# A nanobody against a clostridial anti-sigma factor antagonist

The starting design was a 114-residue nanobody (VHH) directed at an anti-sigma factor antagonist from Clostridia.

Target: MRLLHKKIGNTLVIRPEGELDMSVAEPFRQGVDQLLEQHPGCDLCLDLEAVSFIDSSGLGVILGRYKKLSATRLKMSICSPRPPVKRILELSGVMRIMPVYDSLEQLAQM

Starting nanobody: QVQLVESGGGLVQAEGSLRLSCLVSGDISSIYVLGWYRQAPGKQREFVARILFVDITDYADSVRGRFTISKDNSKKTLYLQMGSLQPEDTAVYYCRLEAYSSYWGQGTQVTVSS

This is the structural model for those sequences.
Amino acid sequence: MRLLHKKIGNTLVIRPEGELDMSVAEPFRQGVDQLLEQHPGCDLCLDLEAVSFIDSSGLGVILGRYKKLSATRLKMSICSPRPPVKRILELSGVMRIMPVYDSLEQLAQM
Amino acid sequence: QVQLVESGGGLVQAEGSLRLSCLVSGDISSIYVLGWYRQAPGKQREFVARILFVDITDYADSVRGRFTISKDNSKKTLYLQMGSLQPEDTAVYYCRLEAYSSYWGQGTQVTVSS
């Protein structure tokens, strides 16, 4: 899976698009991992602005990357979730374990 | 379709213990929260404990330190270990699963005698 990405400071920002569900969970995981390998030592931010839907398979990828980064003392965050996706992040507890910013500009200022 | 079946309720004396189980069946691919609620006669259903998708647990203040929520994914079972039970814990206990829809079990009666 090819993912749009850029760096802001020492943070790799990855921007998936569409629905993060069972059909794309494994390609998404592999795409994120490949980018992380190409940018060692970077924190990760997932820019969810273009994500319309997320299920437990997509959340599982997010949580798995969070645990992987935490094991090497790197940080993970999320920015720009649309309201329905943000509600899922709240319900699932993701917002309790990592920062969730309203915009990419908010990440850059912190 | 998701189904929840509670078990483990009964009559117990004060300071006693019980363990409730909730067997989850059906399509559970989108579970975000599992929890326990309770309802005493004449009262509203109230939150007891929950475990979030990220494995964080929350407890109502009235049960913190006495009750422990846990799950066993291989058995598709949610547990509530209840210790130091008091007459005020007497209620029907309900398992709840939150996904895109909210699902409730039929409940199991817990009665704590003095």

Residues are numbered sequentially along each chain, without an antibody numbering scheme. All structures were modelled, and all effects on binding were computed from them rather than measured.

The binder sat against a largely helical surface. In CDR1, S29 hydrogen-bonded to target S56, Y32 lay against target L59, I88, L91 and S92, and V33 met target L91. In CDR2, F53 and V54 covered the area around target L63 and formed backbone hydrogen bonds with target S92. Binder L52 and I56 flanked target R96, which made a salt bridge with binder D58 and lay near the like-charged binder R50. In CDR3, Y100 rested on target F53 and hydrogen-bonded to the backbone of target I54.

## CDR1 and the surface around target S56

From what the model says, Y32Q/D58Y likely diminished binding greatly. The variant could not be placed reliably on the target. It had lost both a ring that met the target's leucines and the charge that paired with target R96, and either loss could have mattered.

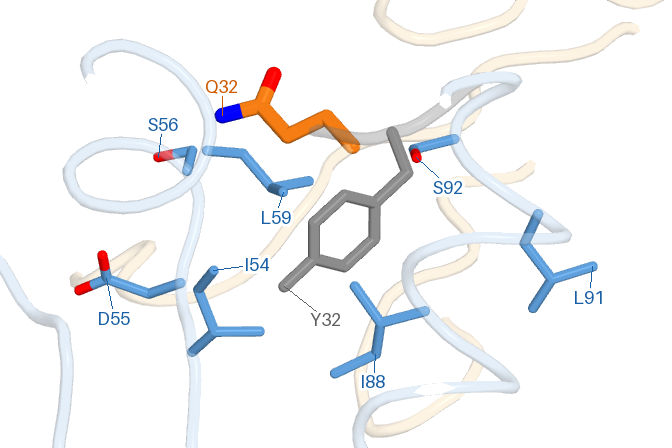
Y32Q near target L59, I88 and L91, with the old side chain gray, the new one orange and target residues blue. In every panel, a dashed line is a polar contact in that particular model; a bond that most other predictions lack is treated as absent in the text.

The predicted verdict on S30D was much worse binding, with no dependable pose. Binder S30 had only grazed target D55 and S56, but an aspartate there may have been repelled by D55.

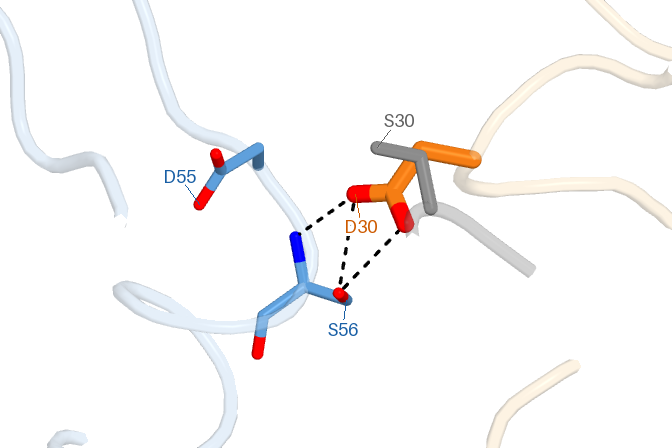
S30D beside target D55 and S56.

The Y32F variant's affinity was estimated to be higher than that of the running best, and the swap was kept. The ring stayed against target L59, I88 and S92, leaving L91 and reaching D55 and S56. Without a hydroxyl to accommodate, it perhaps fitted this partly nonpolar surface more comfortably.

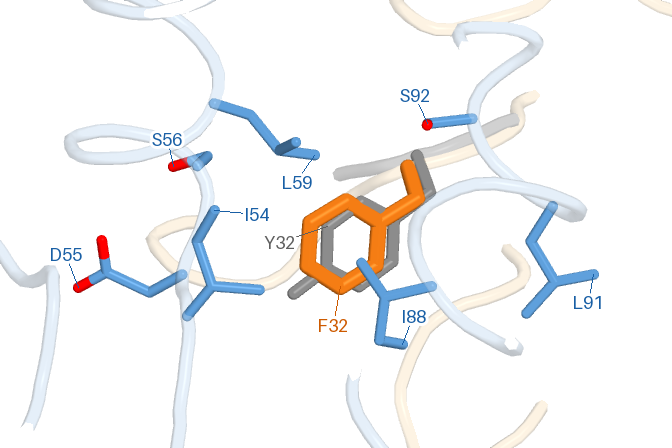
Y32F among target D55, S56, L59, I88, L91 and S92.

## CDR2, its CDR1 neighbours and the target helices

For predicted binding, R50I/F53D was very harmful, leaving no trustworthy pose. Removing binder R50 should have eased repulsion from target R96. However, the second swap put a charge where a ring had covered target L59, G60 and L63, a plausible source of the damage.

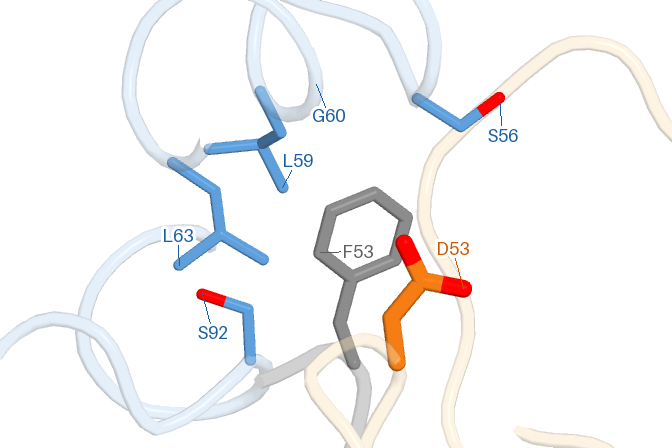
F53D, laid onto the earlier design's pose, with target L59, G60 and L63.

Variant S30T/L52M behaved in the model as an improved binder and became the running best. Binder T30 now touched target F53, while the flexible M52 added target G93 to the leucine's contacts with S92 and R96. Either small gain might have helped.

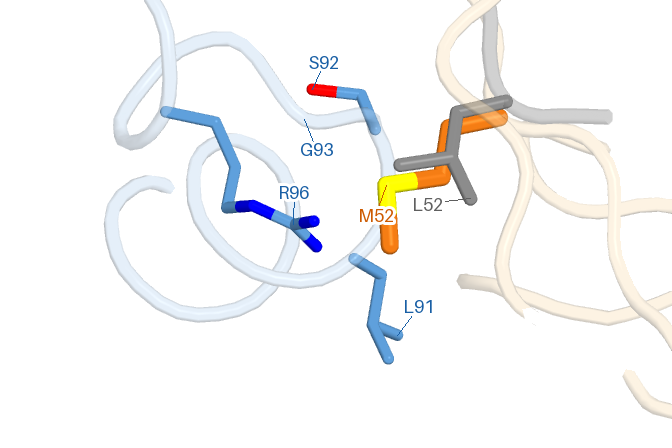
L52M beside target S92, G93 and R96.

According to the model, M52S/F53I likely weakened binding severely. Binder S52 hydrogen-bonded to the backbone of target S92 but did not reach G93 or R96. Binder I53 lost target G60, L63 and S92, and both it and V54 lost their backbone bonds to S92. The smaller side chains apparently seated the loop poorly.

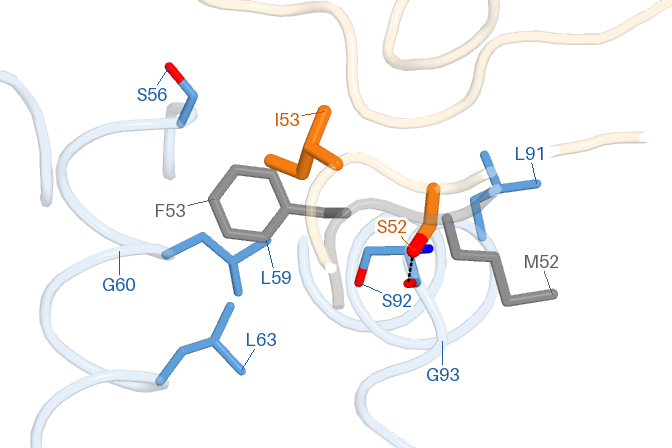
F53I and M52S with target L59, L63, S92 and G93.

With S29T/F32W/V54L, the computed verdict was far poorer binding, and no reliable pose emerged. Each swap enlarged a residue already touching the target: S29 at target S56, F32 near L59 and I88, and V54 near L63 and V94. Crowding was plausible, though its source could not be located.

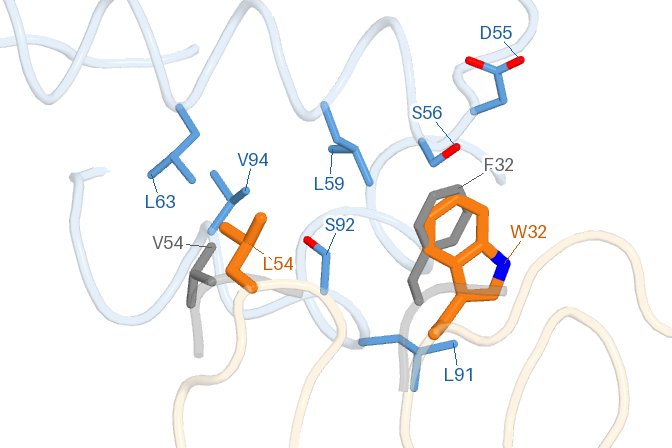
F32W and V54L near target S56, L59, L63 and V94.

The T30M variant's affinity was estimated to be close to that of the running best, so T30 stayed. Methionine touched target F53 as threonine had. Binder F32 lost target S92, while binder S29, E98 and Y100 gained contacts with target D55, L91 and P84, respectively, to no evident net effect.

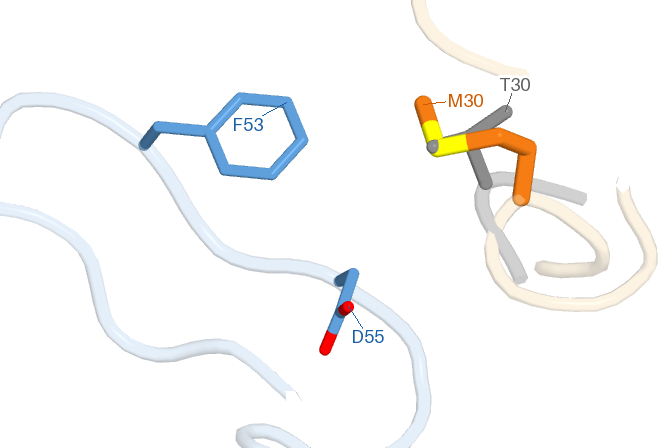
T30M beside target F53 and D55.

For modelled binding, F53R/I56V/Y100L was highly detrimental, and the variant found no convincing placement. It brought a charge to the nonpolar patch at target L59, shortened the side chain beside target R96, and removed the tyrosine bonded to target I54. Their effects could not be separated.

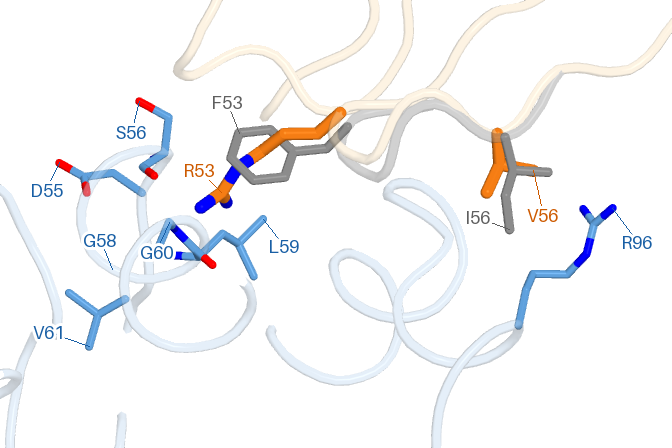
F53R and I56V, laid onto the earlier design's pose, with target S56, L59, G60 and R96.

Variant F53A was predicted to behave as a badly compromised binder. Alanine kept the backbone bond to target S92 but lost S56, L59, G60 and L63. New contacts elsewhere, including a salt bridge from binder E98 to target R87, did not compensate. This lone swap pointed to the ring itself as an anchor.

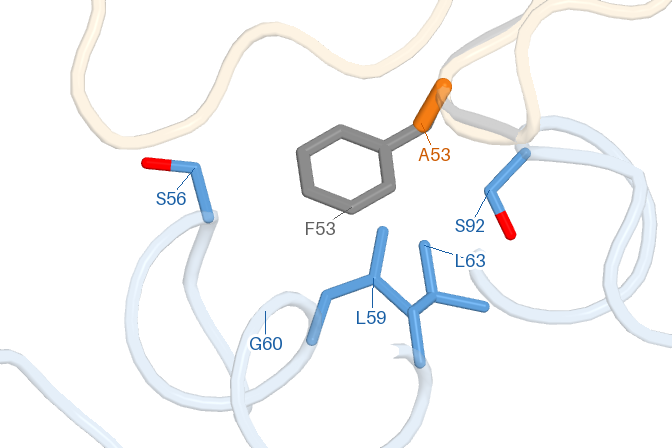
F53A with target S56, L59, G60, L63 and S92.

From what the model says, M52L likely had no real effect on binding, and M52 stayed in the running best. Leucine touched the same target residues, S92, G93 and R96. The two nonpolar side chains seemed interchangeable, which hinted that S30T had supplied the earlier gain.

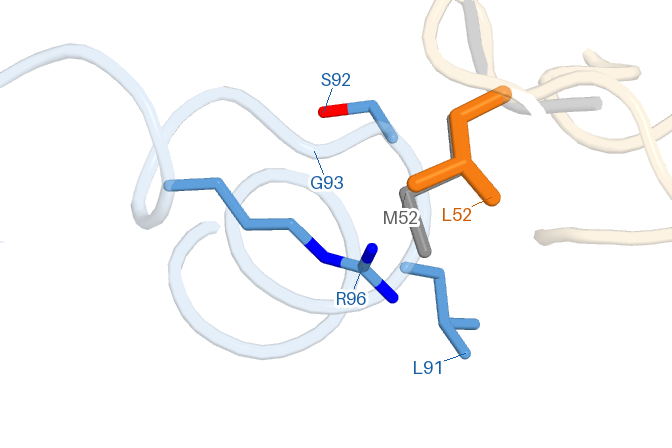
M52L beside target S92, G93 and R96.

For F53N, the predicted verdict was sharply worsened binding, without a credible pose. A small polar amide was presumably a poor substitute for a broad ring over target L59, G60 and L63.

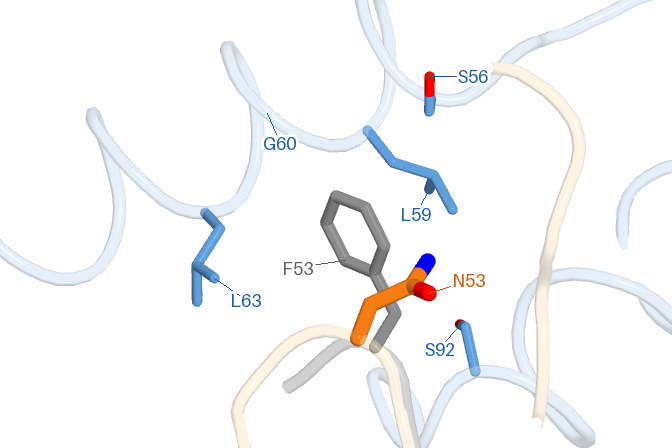
F53N, laid onto the earlier design's pose, with target L59, G60 and L63.

## CDR3, the charged edge and the aromatic contacts

The S29G/D58E/Y100L variant's affinity was estimated to be far below that of the running best. Binder E58 retained the salt bridge to target R96, but G29 and L100 made no lasting contact, forfeiting the hydrogen bonds to target S56 and I54. The pose shifted: binder I31 moved onto target D55, L59 and I88, while F32 left D55 and S56. The lost bonds may have held this side in register.

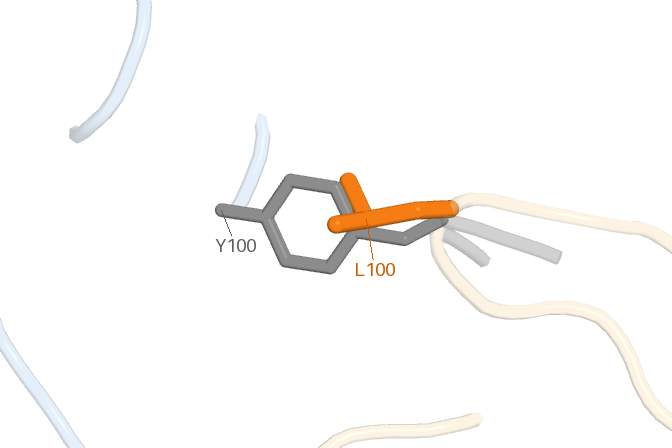
Y100L, with the old binder laid onto the new pose and no target residue close enough to draw.

For predicted binding, M52L/D58E/A99G was beneficial, and all three swaps were carried forward. Binder L52 met target S92 and R96, and the longer E58 preserved the salt bridge. Binder A99 had only brushed target I88 and L91, whereas G99 formed a backbone hydrogen bond to target R87, perhaps through glycine's extra flexibility. Since M52L alone had been neutral, the gain probably involved one or both of the other swaps.

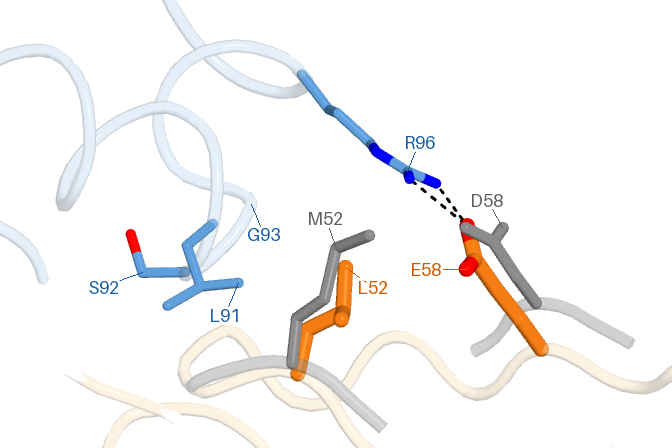
M52L and D58E with target S92, G93 and R96.

Variant L52V/F53L behaved in the model as a much weaker binder. Binder V52 no longer reached target R96. Binder L53 kept target L59, L63 and the backbone bond to S92, but lost S56 and G60. A flat ring may lie against a helix at a glycine more closely than a branched chain can, although the valine could also have been responsible.

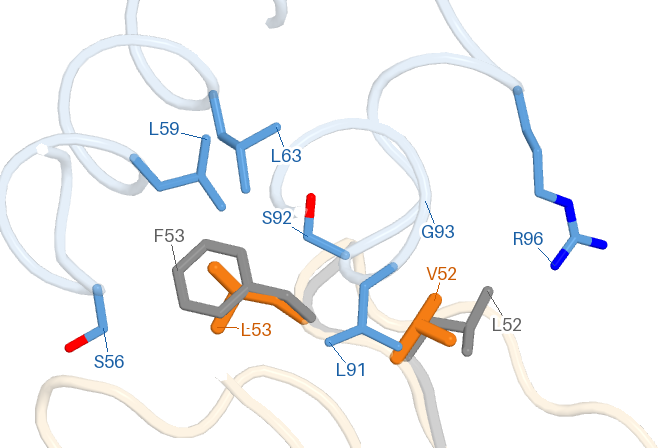
F53L and L52V with target S56, L59, L63, S92 and R96.

The model indicated that T30D/F32S/F53M likely reduced binding drastically, and it gave no secure pose. Both rings around target L59 were gone, and aspartate had returned to binder position 30, where it had already fared badly alone. Methionine's own effect remained unknown.

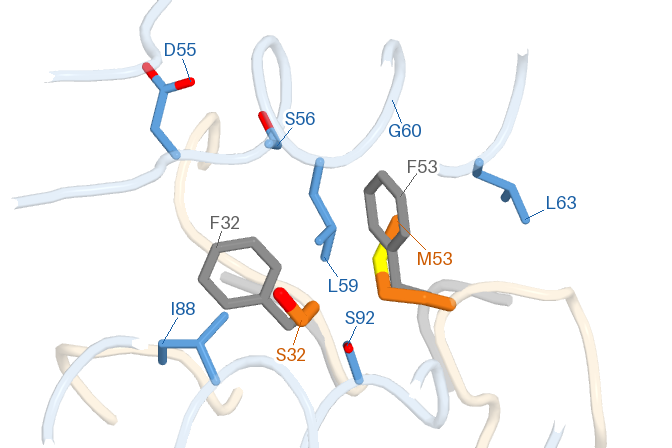
F32S and F53M, laid onto the earlier design's pose, with target S56, L59, L63 and I88.

The computed verdict on F32Y/F53T was greatly worsened binding. Binder Y32 gained a hydrogen bond to the backbone of target I54 but lost S56. Binder T53 held target L59 and S92 while losing S56, G60 and L63. The new bond evidently did not make up for the lost surface.

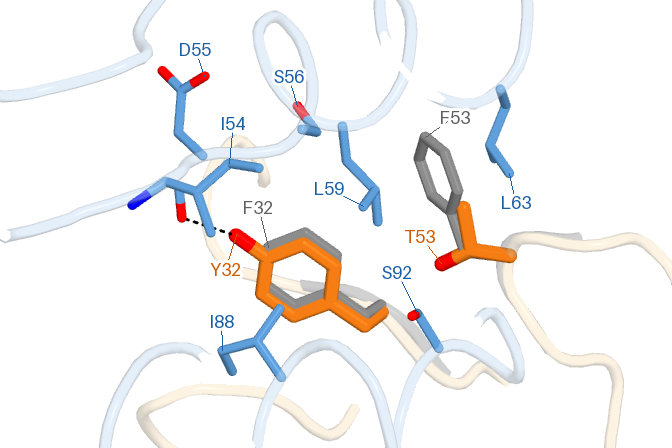
F32Y and F53T with target I54, S56, L59, L63 and S92.

## The complete interface

The best design overall carried S30T/Y32F/D58E/A99G, with position 52 back at its original leucine. Its predicted binding was far better than that of the starting design, and its interface was modelled with confidence.

Final nanobody: QVQLVESGGGLVQAEGSLRLSCLVSGDISTIFVLGWYRQAPGKQREFVARILFVDITEYADSVRGRFTISKDNSKKTLYLQMGSLQPEDTAVYYCRLEGYSSYWGQGTQVTVSS

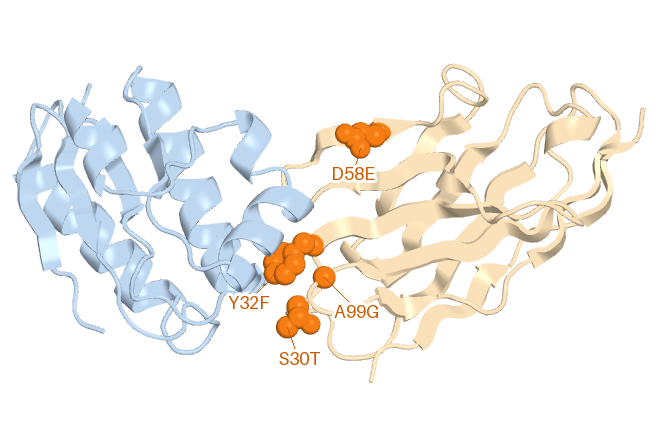
The final complex, with the target pale blue, the binder pale orange and side chains that differ from the start as orange spheres.

The predictions favored a nonpolar core of binder F53 over target S56, L59, G60 and L63, with binder F32 beside it against target L59 and I88. Phenylalanine outperformed tyrosine at position 32, and every variant that replaced binder F53 fared far worse. Binder V54 extended this core toward target V94 and I97, sharing with F53 the backbone bonding to target S92.

Around the core, the favored binder had leucine or methionine at 52, threonine or methionine at 30, and an acidic residue at 58 to pair with target R96. It also had S29, G99 and Y100, hydrogen-bonded to target S56, R87 and I54, respectively, although these three positions were only ever changed alongside others.

The clearest things to avoid were a small or polar residue at binder position 53 and aspartate at 30. With less certainty, the predictions also disfavored shortening residue 52, losing the ring at 32 or 100, and enlarging residues 29, 32 and 54 together.